User: The target is a Streptococcus peptidase S24/S26A/S26B/S26C domain-containing protein.

Target sequence: MSKEIREKDHRKQIVKQDKRPTKRVSIYAKADAQGFELSEVPVDCLDYPVPIPVHDIAFKVVGDSLQPSFFDDEVIFVIKDSILRTGDICIVQLKCQYHVMKVSQNRDNGDILLNSLNSSKVPNTLSEKDDFTIFGKVVLM

Starting minibinder: NKNERYKELLKEMLKKLKKMEPYFENDEDFEKFKEEVNELLQKDPKDFSKETFKYFKKKYIEYKREFIRKKLLKRNQ

Structure prediction before any mutation:
Amino acid sequence: MSKEIREKDHRKQIVKQDKRPTKRVSIYAKADAQGFELSEVPVDCLDYPVPIPVHDIAFKVVGDSLQPSFFDDEVIFVIKDSILRTGDICIVQLKCQYHVMKVSQNRDNGDILLNSLNSSKVPNTLSEKDDFTIFGKVVLM
Amino acid sequence: NKNERYKELLKEMLKKLKKMEPYFENDEDFEKFKEEVNELLQKDPKDFSKETFKYFKKKYIEYKREFIRKKLLKRNQ
Repeated sequence: MSKEIREKDHRKQIVKQDKRPTKRVSIYAKADAQGFELSEVPVDCLDYPVPIPVHDIAFKVVGDSLQPSFFDDEVIFVIKDSILRTGDICIVQLKCQYHVMKVSQNRDNGDILLNSLNSSKVPNTLSEKDDFTIFGKVVLM
Repeated sequence: NKNERYKELLKEMLKKLKKMEPYFENDEDFEKFKEEVNELLQKDPKDFSKETFKYFKKKYIEYKREFIRKKLLKRNQ
């Protein structure tokens, strides 16, 4: 019990987060508000600090069209087969493209609505009558 | 108007940083960064350089990543 632990247990020679453990994260899409495609192989890889959220797939935000919700270069972690609640961010498939949408509920009739994070982009709003598939839920928003 | 857009983004950053506070208690660097964002918001937008905004954005993203990490560690306790 004589060991000074301030450097060995906790820190490198310099106490900095730039030496924290990381793991490679594969990126399968470059997400924006206009709509994007999923790749079957990684389109990018990066080192991400551990622990990493439980997820099925990861995307990287490109550009500023998802601001202020997401900034350029942010990583979006997505989990499939999740229950969606009001306020959640989800990924939907519409036609041949994927979109980042926010879940809301029509106060008058209780219908689920999906709203774009960028009101100047289409589709701006989707309702239960639109032909889309929920791909997954964005984790830890 | 680019200056108004930068101001809007900094306001959103500050709002999100305040929500992160419970996970950064007694973290002097985190509190200093929040103060820096707030101070920038109080200045003339003409003082916002592109490089200054990039610095704040990068640092904000790093804190957001750390916030997620801390939430994961808290759940495992």

Reply: All structures and outcomes here are computed predictions, and real binding may differ.

User: Evaluate how mutating binder leucine 72 to alanine affects the starting design.

Reply: The start has no reliable pose, so the contacts of Leu72, in helix 3, are unknown. The variant probably matches it and also lacks a pose. The start remains the incumbent.

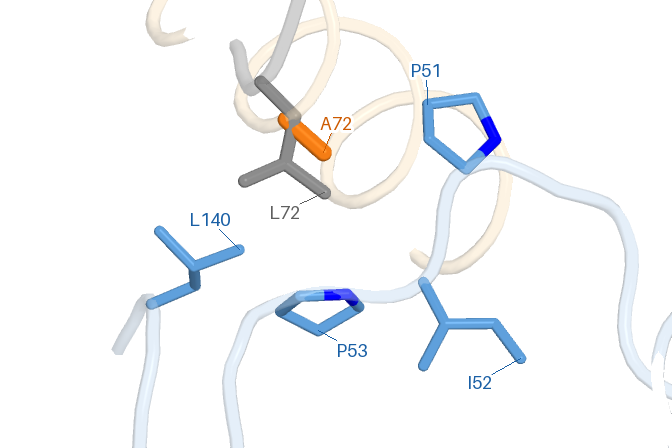
Leucine 72 to alanine, with the old side chain gray, the new one orange, and target Pro51, Ile52, Pro53 and Leu140 blue. Only one of the repeated predictions is pictured each time, with dashes for its possible hydrogen bonds; the text counts only contacts that most of the models share.

User: Is binding enhanced by arginine 65 to lysine?

Reply: Arg65, also in helix 3, has no assignable contacts. Predicted binding is essentially unaltered, the placement stays uncertain, and the mutation is dropped.

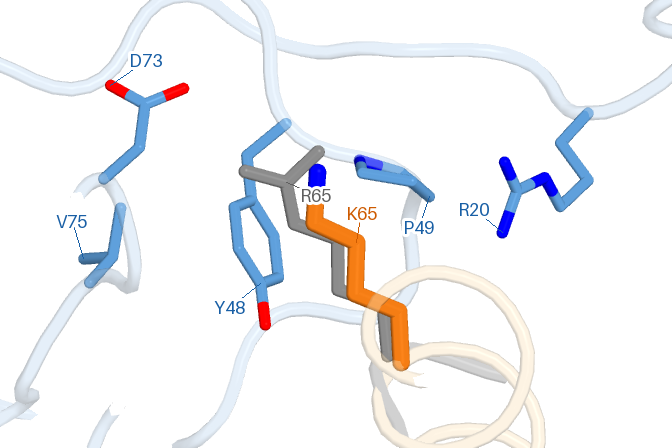
Arginine 65 to lysine, with target Tyr48, Pro49 and Asp73.

User: Classify the effect of arginine 69 to alanine with asparagine 76 to glutamine.

Reply: Neither helix 3 residue has known partners. The pair is predicted to be strongly enhancing and makes the new incumbent. The binder now docks, with Ala69 against target Arg20 and Gln76 grazing target Pro51. Removing a long, positive side chain beside Arg20 may relieve crowding and repulsion, though neither mutation is isolated.

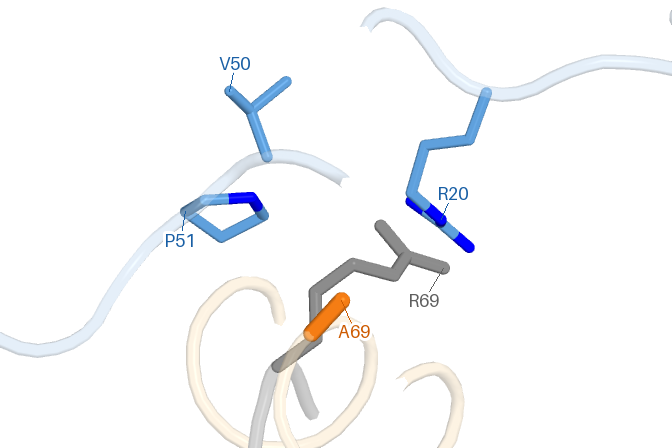
Arginine 69 to alanine, with target Arg20, Val50 and Pro51.

User: Say whether lysine 16 to leucine hurts or helps.

Reply: Binder Lys16, in helix 1, hydrogen-bonds to the backbone of target Pro68. The mutation hurts predicted binding, so lysine stays. Leucine finds no lasting contact, and its side chain cannot donate that bond, which probably explains the loss.

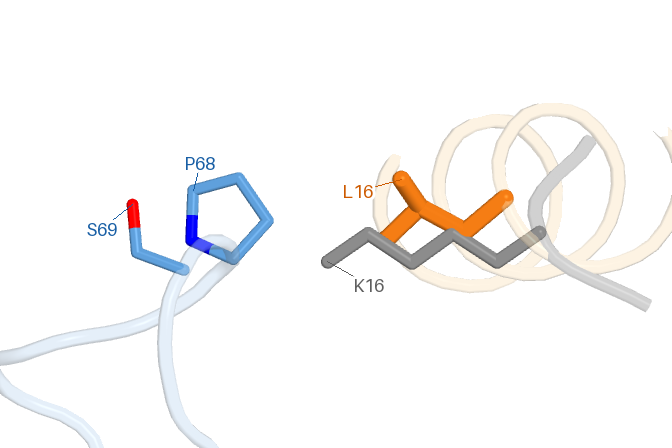
Lysine 16 to leucine, with target Pro68 and Ser69.

User: Is a variant with glutamate 66 to glutamine, lysine 71 to glutamate, leucine 72 to isoleucine and leucine 73 to lysine a poorer binder?

Reply: Glu66 forms a salt bridge with target Arg20, Lys71 meets target Met141, Leu72 covers target Pro51, Ile52 and Pro53, and Leu73 touches that same Pro51. The variant is predicted to be equivalent and is not kept. The pose shifts and the bridge disappears, while Ile72 adds target Leu140, Glu71 grazes it, and Lys73 retains Pro51. Gains and losses may cancel.

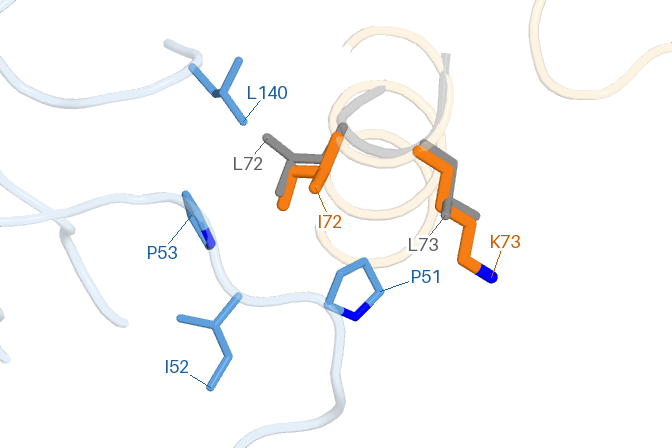
Leucine 72 to isoleucine and leucine 73 to lysine near target Pro51, Pro53 and Leu140, with the old binder laid onto the new pose.

User: Evaluate alanine 69 to leucine against the incumbent.

Reply: Ala69 rests against target Arg20. The variant probably underperforms by a wide margin, so alanine stays. No dependable pose remains. Since uncharged leucine fares badly here, space seems to be tight.

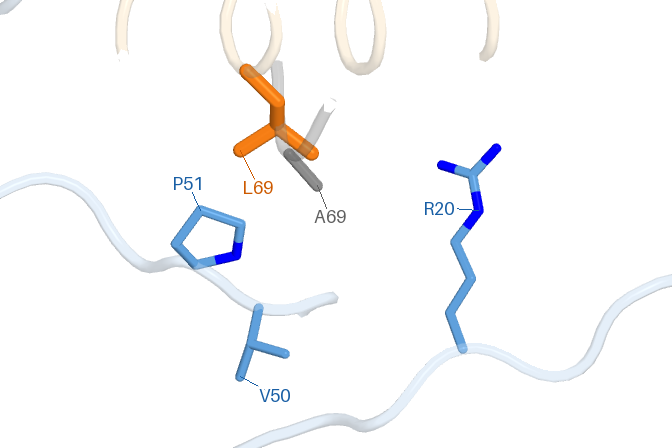
Alanine 69 to leucine, with target Arg20, Val50 and Pro51.

User: Is binding enhanced by lysine 57 to glutamate, isoleucine 68 to phenylalanine, alanine 69 to glutamate and leucine 73 to phenylalanine?

Reply: Lys57 touches target Phe71, Ile68 target Pro53 and Met141, Ala69 target Arg20, and Leu73 target Pro51. Predicted binding is greatly diminished, and the variant, which has no clear pose, is discarded. Glutamate could complement Arg20 but may be too large for position 69, although any of the mutations could contribute.

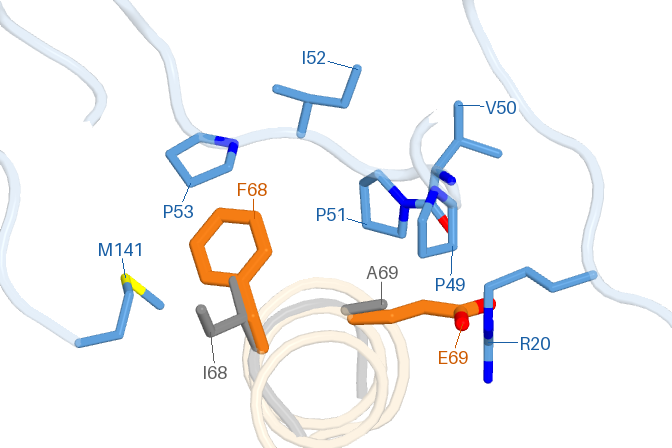
Isoleucine 68 to phenylalanine and alanine 69 to glutamate, laid onto the earlier pose near target Arg20, Pro53 and Met141.

User: Classify arginine 65 to lysine on the present incumbent.

Reply: Arg65 lies against target Tyr48. The computed effect is neutral, so arginine stays. Lysine adds contact with target Pro49, but the binder shifts and its Glu66 loses the bridge to target Arg20, perhaps offsetting the gain.

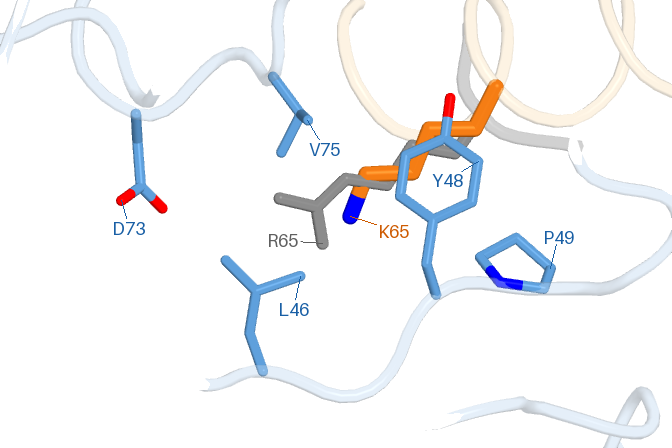
Arginine 65 to lysine, with target Leu46, Tyr48 and Pro49.

User: Say whether lysine 70 to glutamate hurts or helps.

Reply: Lys70 holds its positive charge near target Arg20. The mutation helps predicted binding and is carried forward. Glu70 nestles against Arg20 and forms a salt bridge, so the likely reason is repulsion turned into attraction. Binder Arg5 also gains a bridge to target Asp64.

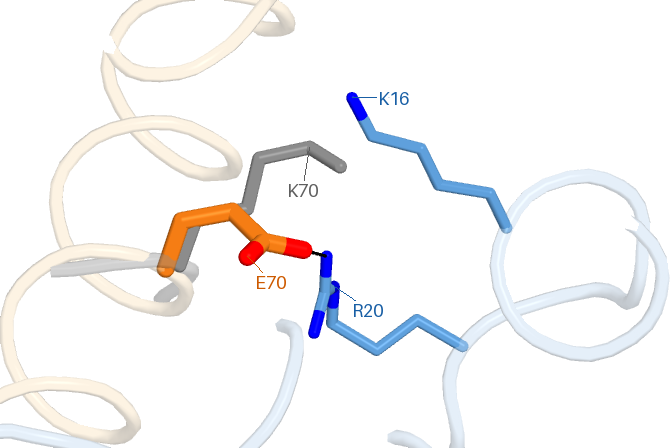
Lysine 70 to glutamate, with target Lys16 and Arg20.

User: Does combining lysine 57 to arginine, isoleucine 61 to leucine, arginine 65 to lysine and lysine 71 to valine give a poorer binder?

Reply: Lys57 touches target Phe71 and bridges to target Asp72. Ile61 meets target Asp73 and Glu74, Arg65 target Tyr48 and Pro49, and Lys71 hydrogen-bonds to the backbone of target Met141. The variant is predicted to bind better and becomes the incumbent. Most partners persist, with Arg57 adding packing against Asp72 and Val71 touching Met141 without the hydrogen bond. The fit may be subtly better, but the contacts single out no cause.

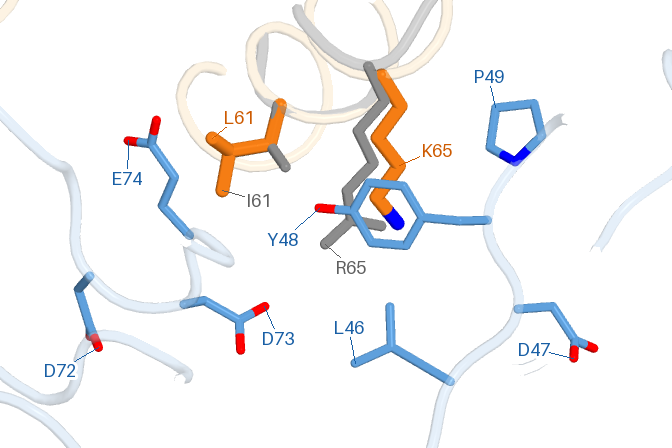
Arginine 65 to lysine and isoleucine 61 to leucine, with target Tyr48, Pro49, Asp73 and Glu74.

User: Evaluate phenylalanine 53 to tryptophan, leucine 61 to arginine and phenylalanine 67 to valine together.

Reply: Phe53 grazes target Phe71, Leu61 lies on target Asp73 and Glu74, and Phe67 brushes target Met141. The variant probably falls far below the incumbent and is dropped. Its placement becomes uncertain. Despite acidic neighbours, position 61 may need compact packing more than positive charge, though the other mutations cloud that inference.

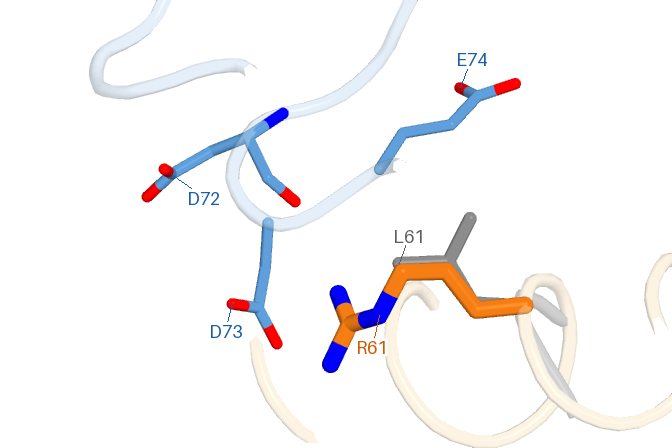
Leucine 61 to arginine, laid onto the earlier pose near target Asp72, Asp73 and Glu74.

User: Is binding enhanced by glutamate 8 to asparagine, phenylalanine 56 to tyrosine and phenylalanine 67 to tyrosine?

Reply: Of these, only Phe67 reaches the target, lightly, at Met141. Predicted binding is essentially unaltered, and the incumbent stands. Tyr67 presses against Met141 and hydrogen-bonds to its backbone, but a bond at the chain's end may be worth little. The other two make no stable contact.

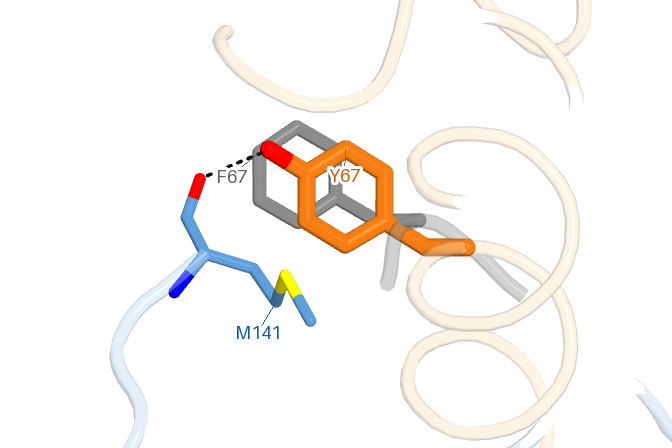
Phenylalanine 67 to tyrosine, with target Met141.

User: Classify tyrosine 60 to leucine with leucine 72 to arginine.

Reply: Tyr60 leans on target Phe71, and Leu72 on target Pro51, Ile52, Pro53 and Met141. The pair is predicted to be severely detrimental and is rejected. The binder no longer docks reliably. Losing a ring beside Phe71 or putting charge on a nonpolar patch could each be responsible.

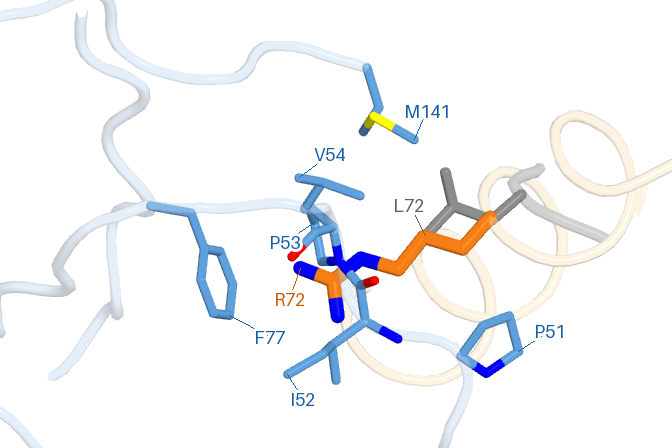
Leucine 72 to arginine, laid onto the earlier pose near target Pro51, Ile52, Pro53 and Met141.

User: Say whether arginine 5 to lysine, leucine 61 to aspartate and glutamate 66 to lysine hurt or help.

Reply: Arg5 now just brushes target Asp64, Leu61 meets target Asp73 and Glu74, and Glu66 bridges to target Arg20. Together the mutations badly hurt predicted binding and are dropped. No clear pose survives, plausibly because Asp61 and Lys66 would both face like charges.

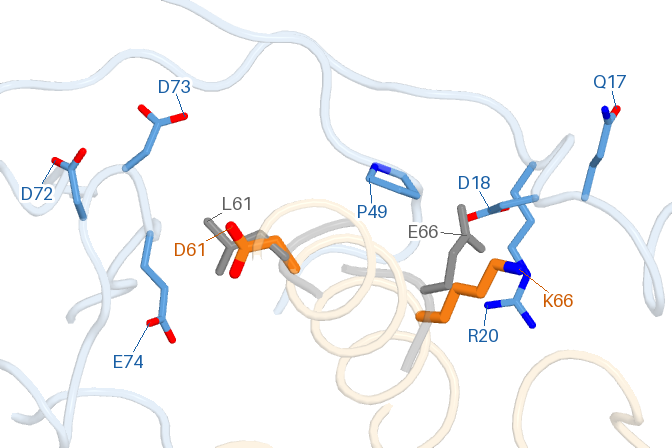
Glutamate 66 to lysine and leucine 61 to aspartate, with target Arg20, Asp73 and Glu74.

User: Is a variant with methionine 13 to isoleucine, phenylalanine 33 to leucine and leucine 72 to alanine a poorer binder?

Reply: Met13, in helix 1, touches target Phe71, while Phe33, in helix 2, has no lasting target contact. Leu72 covers target Pro51, Ile52, Pro53 and Met141. This is predicted to be a better binder, and it becomes the incumbent. Ile13 keeps Phe71, joined by binder Lys16. Ala72 retains only the prolines, while binder Ile68 gains target Phe77 and Leu140. The smaller residue may let helix 3 settle, but its share is unknown, and alone it made no evident difference to the undocked start.

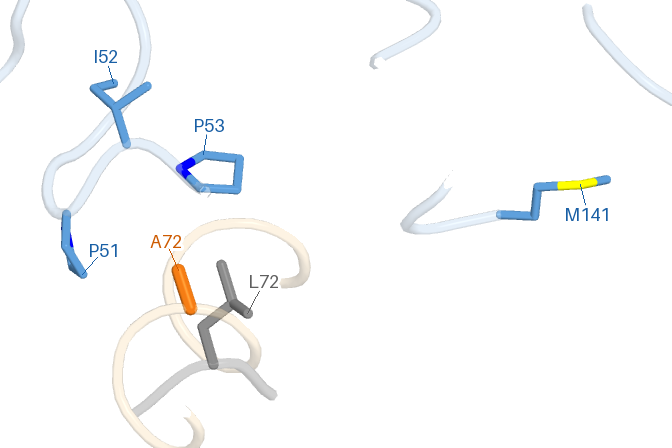
Leucine 72 to alanine, with target Pro51, Ile52, Pro53 and Met141.

User: Evaluate glutamate 8 to asparagine, glutamate 25 to glutamine and threonine 52 to alanine.

Reply: None engages the target consistently. The variant probably matches the incumbent, which stays. The replacements also sit off the interface, the likely reason little changes.

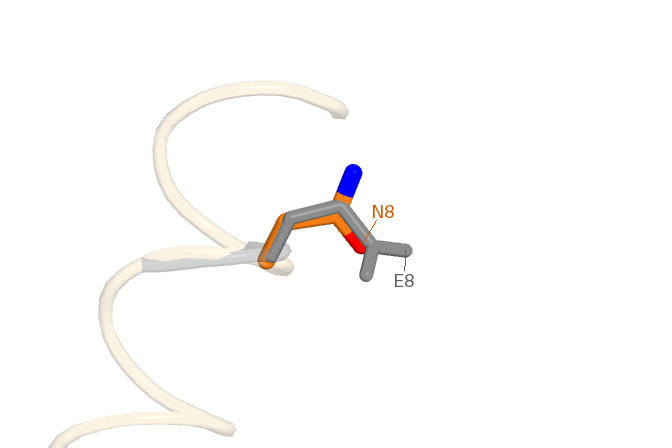
Glutamate 8 to asparagine, with no target residue near enough to draw.

User: Is binding enhanced by glutamate 12 to glycine with lysine 65 to arginine?

Reply: Glu12 rests on target Pro68. Lys65 lies along target Tyr48 and Pro49 and hydrogen-bonds to the backbone of target Asp47. Modelled binding is sharply diminished, so neither mutation is kept. Gly12 loses its contact, and Arg65 keeps the packing without the bond. Glycine may also loosen helix 1. The earlier neutral swaps at position 65 cast suspicion on glycine, but they did not involve the Asp47 bond.

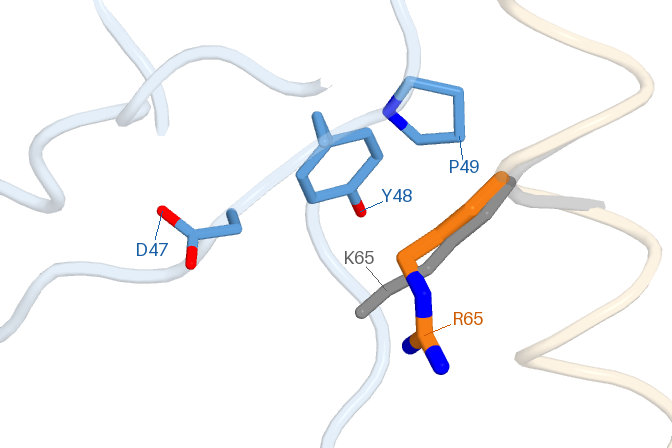
Lysine 65 to arginine, with target Asp47, Tyr48 and Pro49.

User: Classify asparagine 1 to serine.

Reply: Asn1, at the binder's tip, has no stable target partner. The expected effect is neutral, and asparagine stays. Serine finds no partner either.

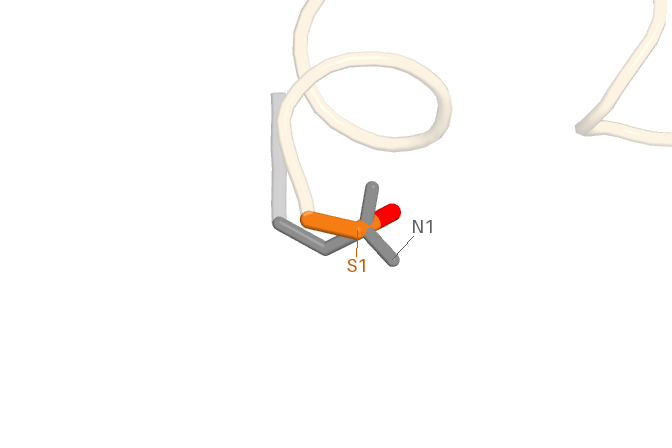
Asparagine 1 to serine, with no target residue near enough to draw.

User: Say whether tyrosine 60 to glutamate, leucine 61 to alanine, lysine 65 to glutamine and isoleucine 68 to methionine hurt or help.

Reply: Tyr60 contacts target Phe71, Leu61 target Asp73 and Glu74, Lys65 target Asp47 through Pro49, and Ile68 target Pro53, Phe77 and Leu140. The combination greatly hurts predicted binding and is discarded. It has no trustworthy pose, probably because so much central packing changes at once.

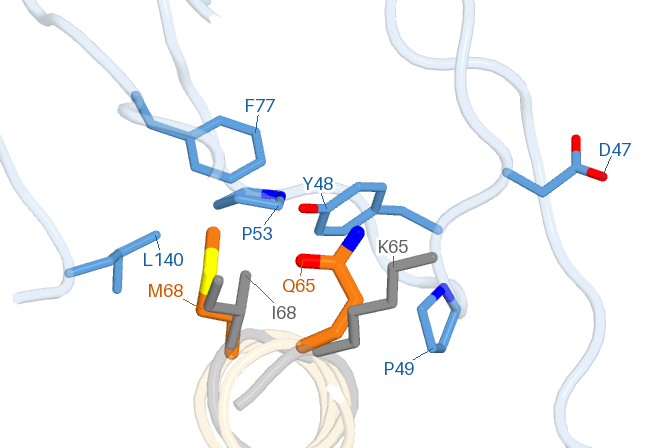
Isoleucine 68 to methionine and lysine 65 to glutamine, laid onto the earlier pose near target Tyr48, Pro53, Phe77 and Leu140.

User: Which design is best overall, and what does this target want?

Reply: The best is the incumbent that gained Ile13, Leu33 and Ala72. It has a confidently modelled interface and is predicted to bind far better than the start.

Its sequence: NKNERYKELLKEILKKLKKMEPYFENDEDFEKLKEEVNELLQKDPKDFSKETFKYFRKKYLEYKKEFIAEVALKRQQ

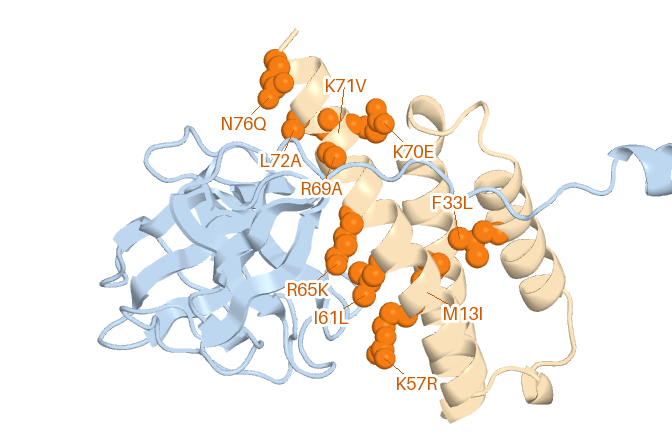
The final complex, with the target pale blue, the binder pale orange and side chains that differ from the start as orange spheres.

The predictions favor an interface carried by helix 3 and supported by helix 1. The clearest preferences surround target Arg20: a small residue at binder position 69 and a glutamate at 70, with Glu66 supplying another salt bridge. Binder Lys16, which bonds to the target backbone, is also preferred over leucine.

Other preferences rest on contacts and combined mutations. Target Phe71 is surrounded by binder Ile13, Lys16, Phe53, Arg57 and Tyr60, suggesting rings and long carbon chains. Binder position 61 suits leucine, beside Lys64, which bridges to target Glu74, and position 65 suits a lysine reaching the backbone of target Asp47. The nonpolar patch of target Pro51, Pro53, Phe77 and Leu140 takes aliphatic side chains at binder positions 68, 71 and 72, with alanine sufficient at 72.

The predictions disfavor bulk at binder position 69 and positive charge near target Arg20. Less certainly, they argue against charge at binder positions 61 or 72, losing the ring at 60, and glycine at 12.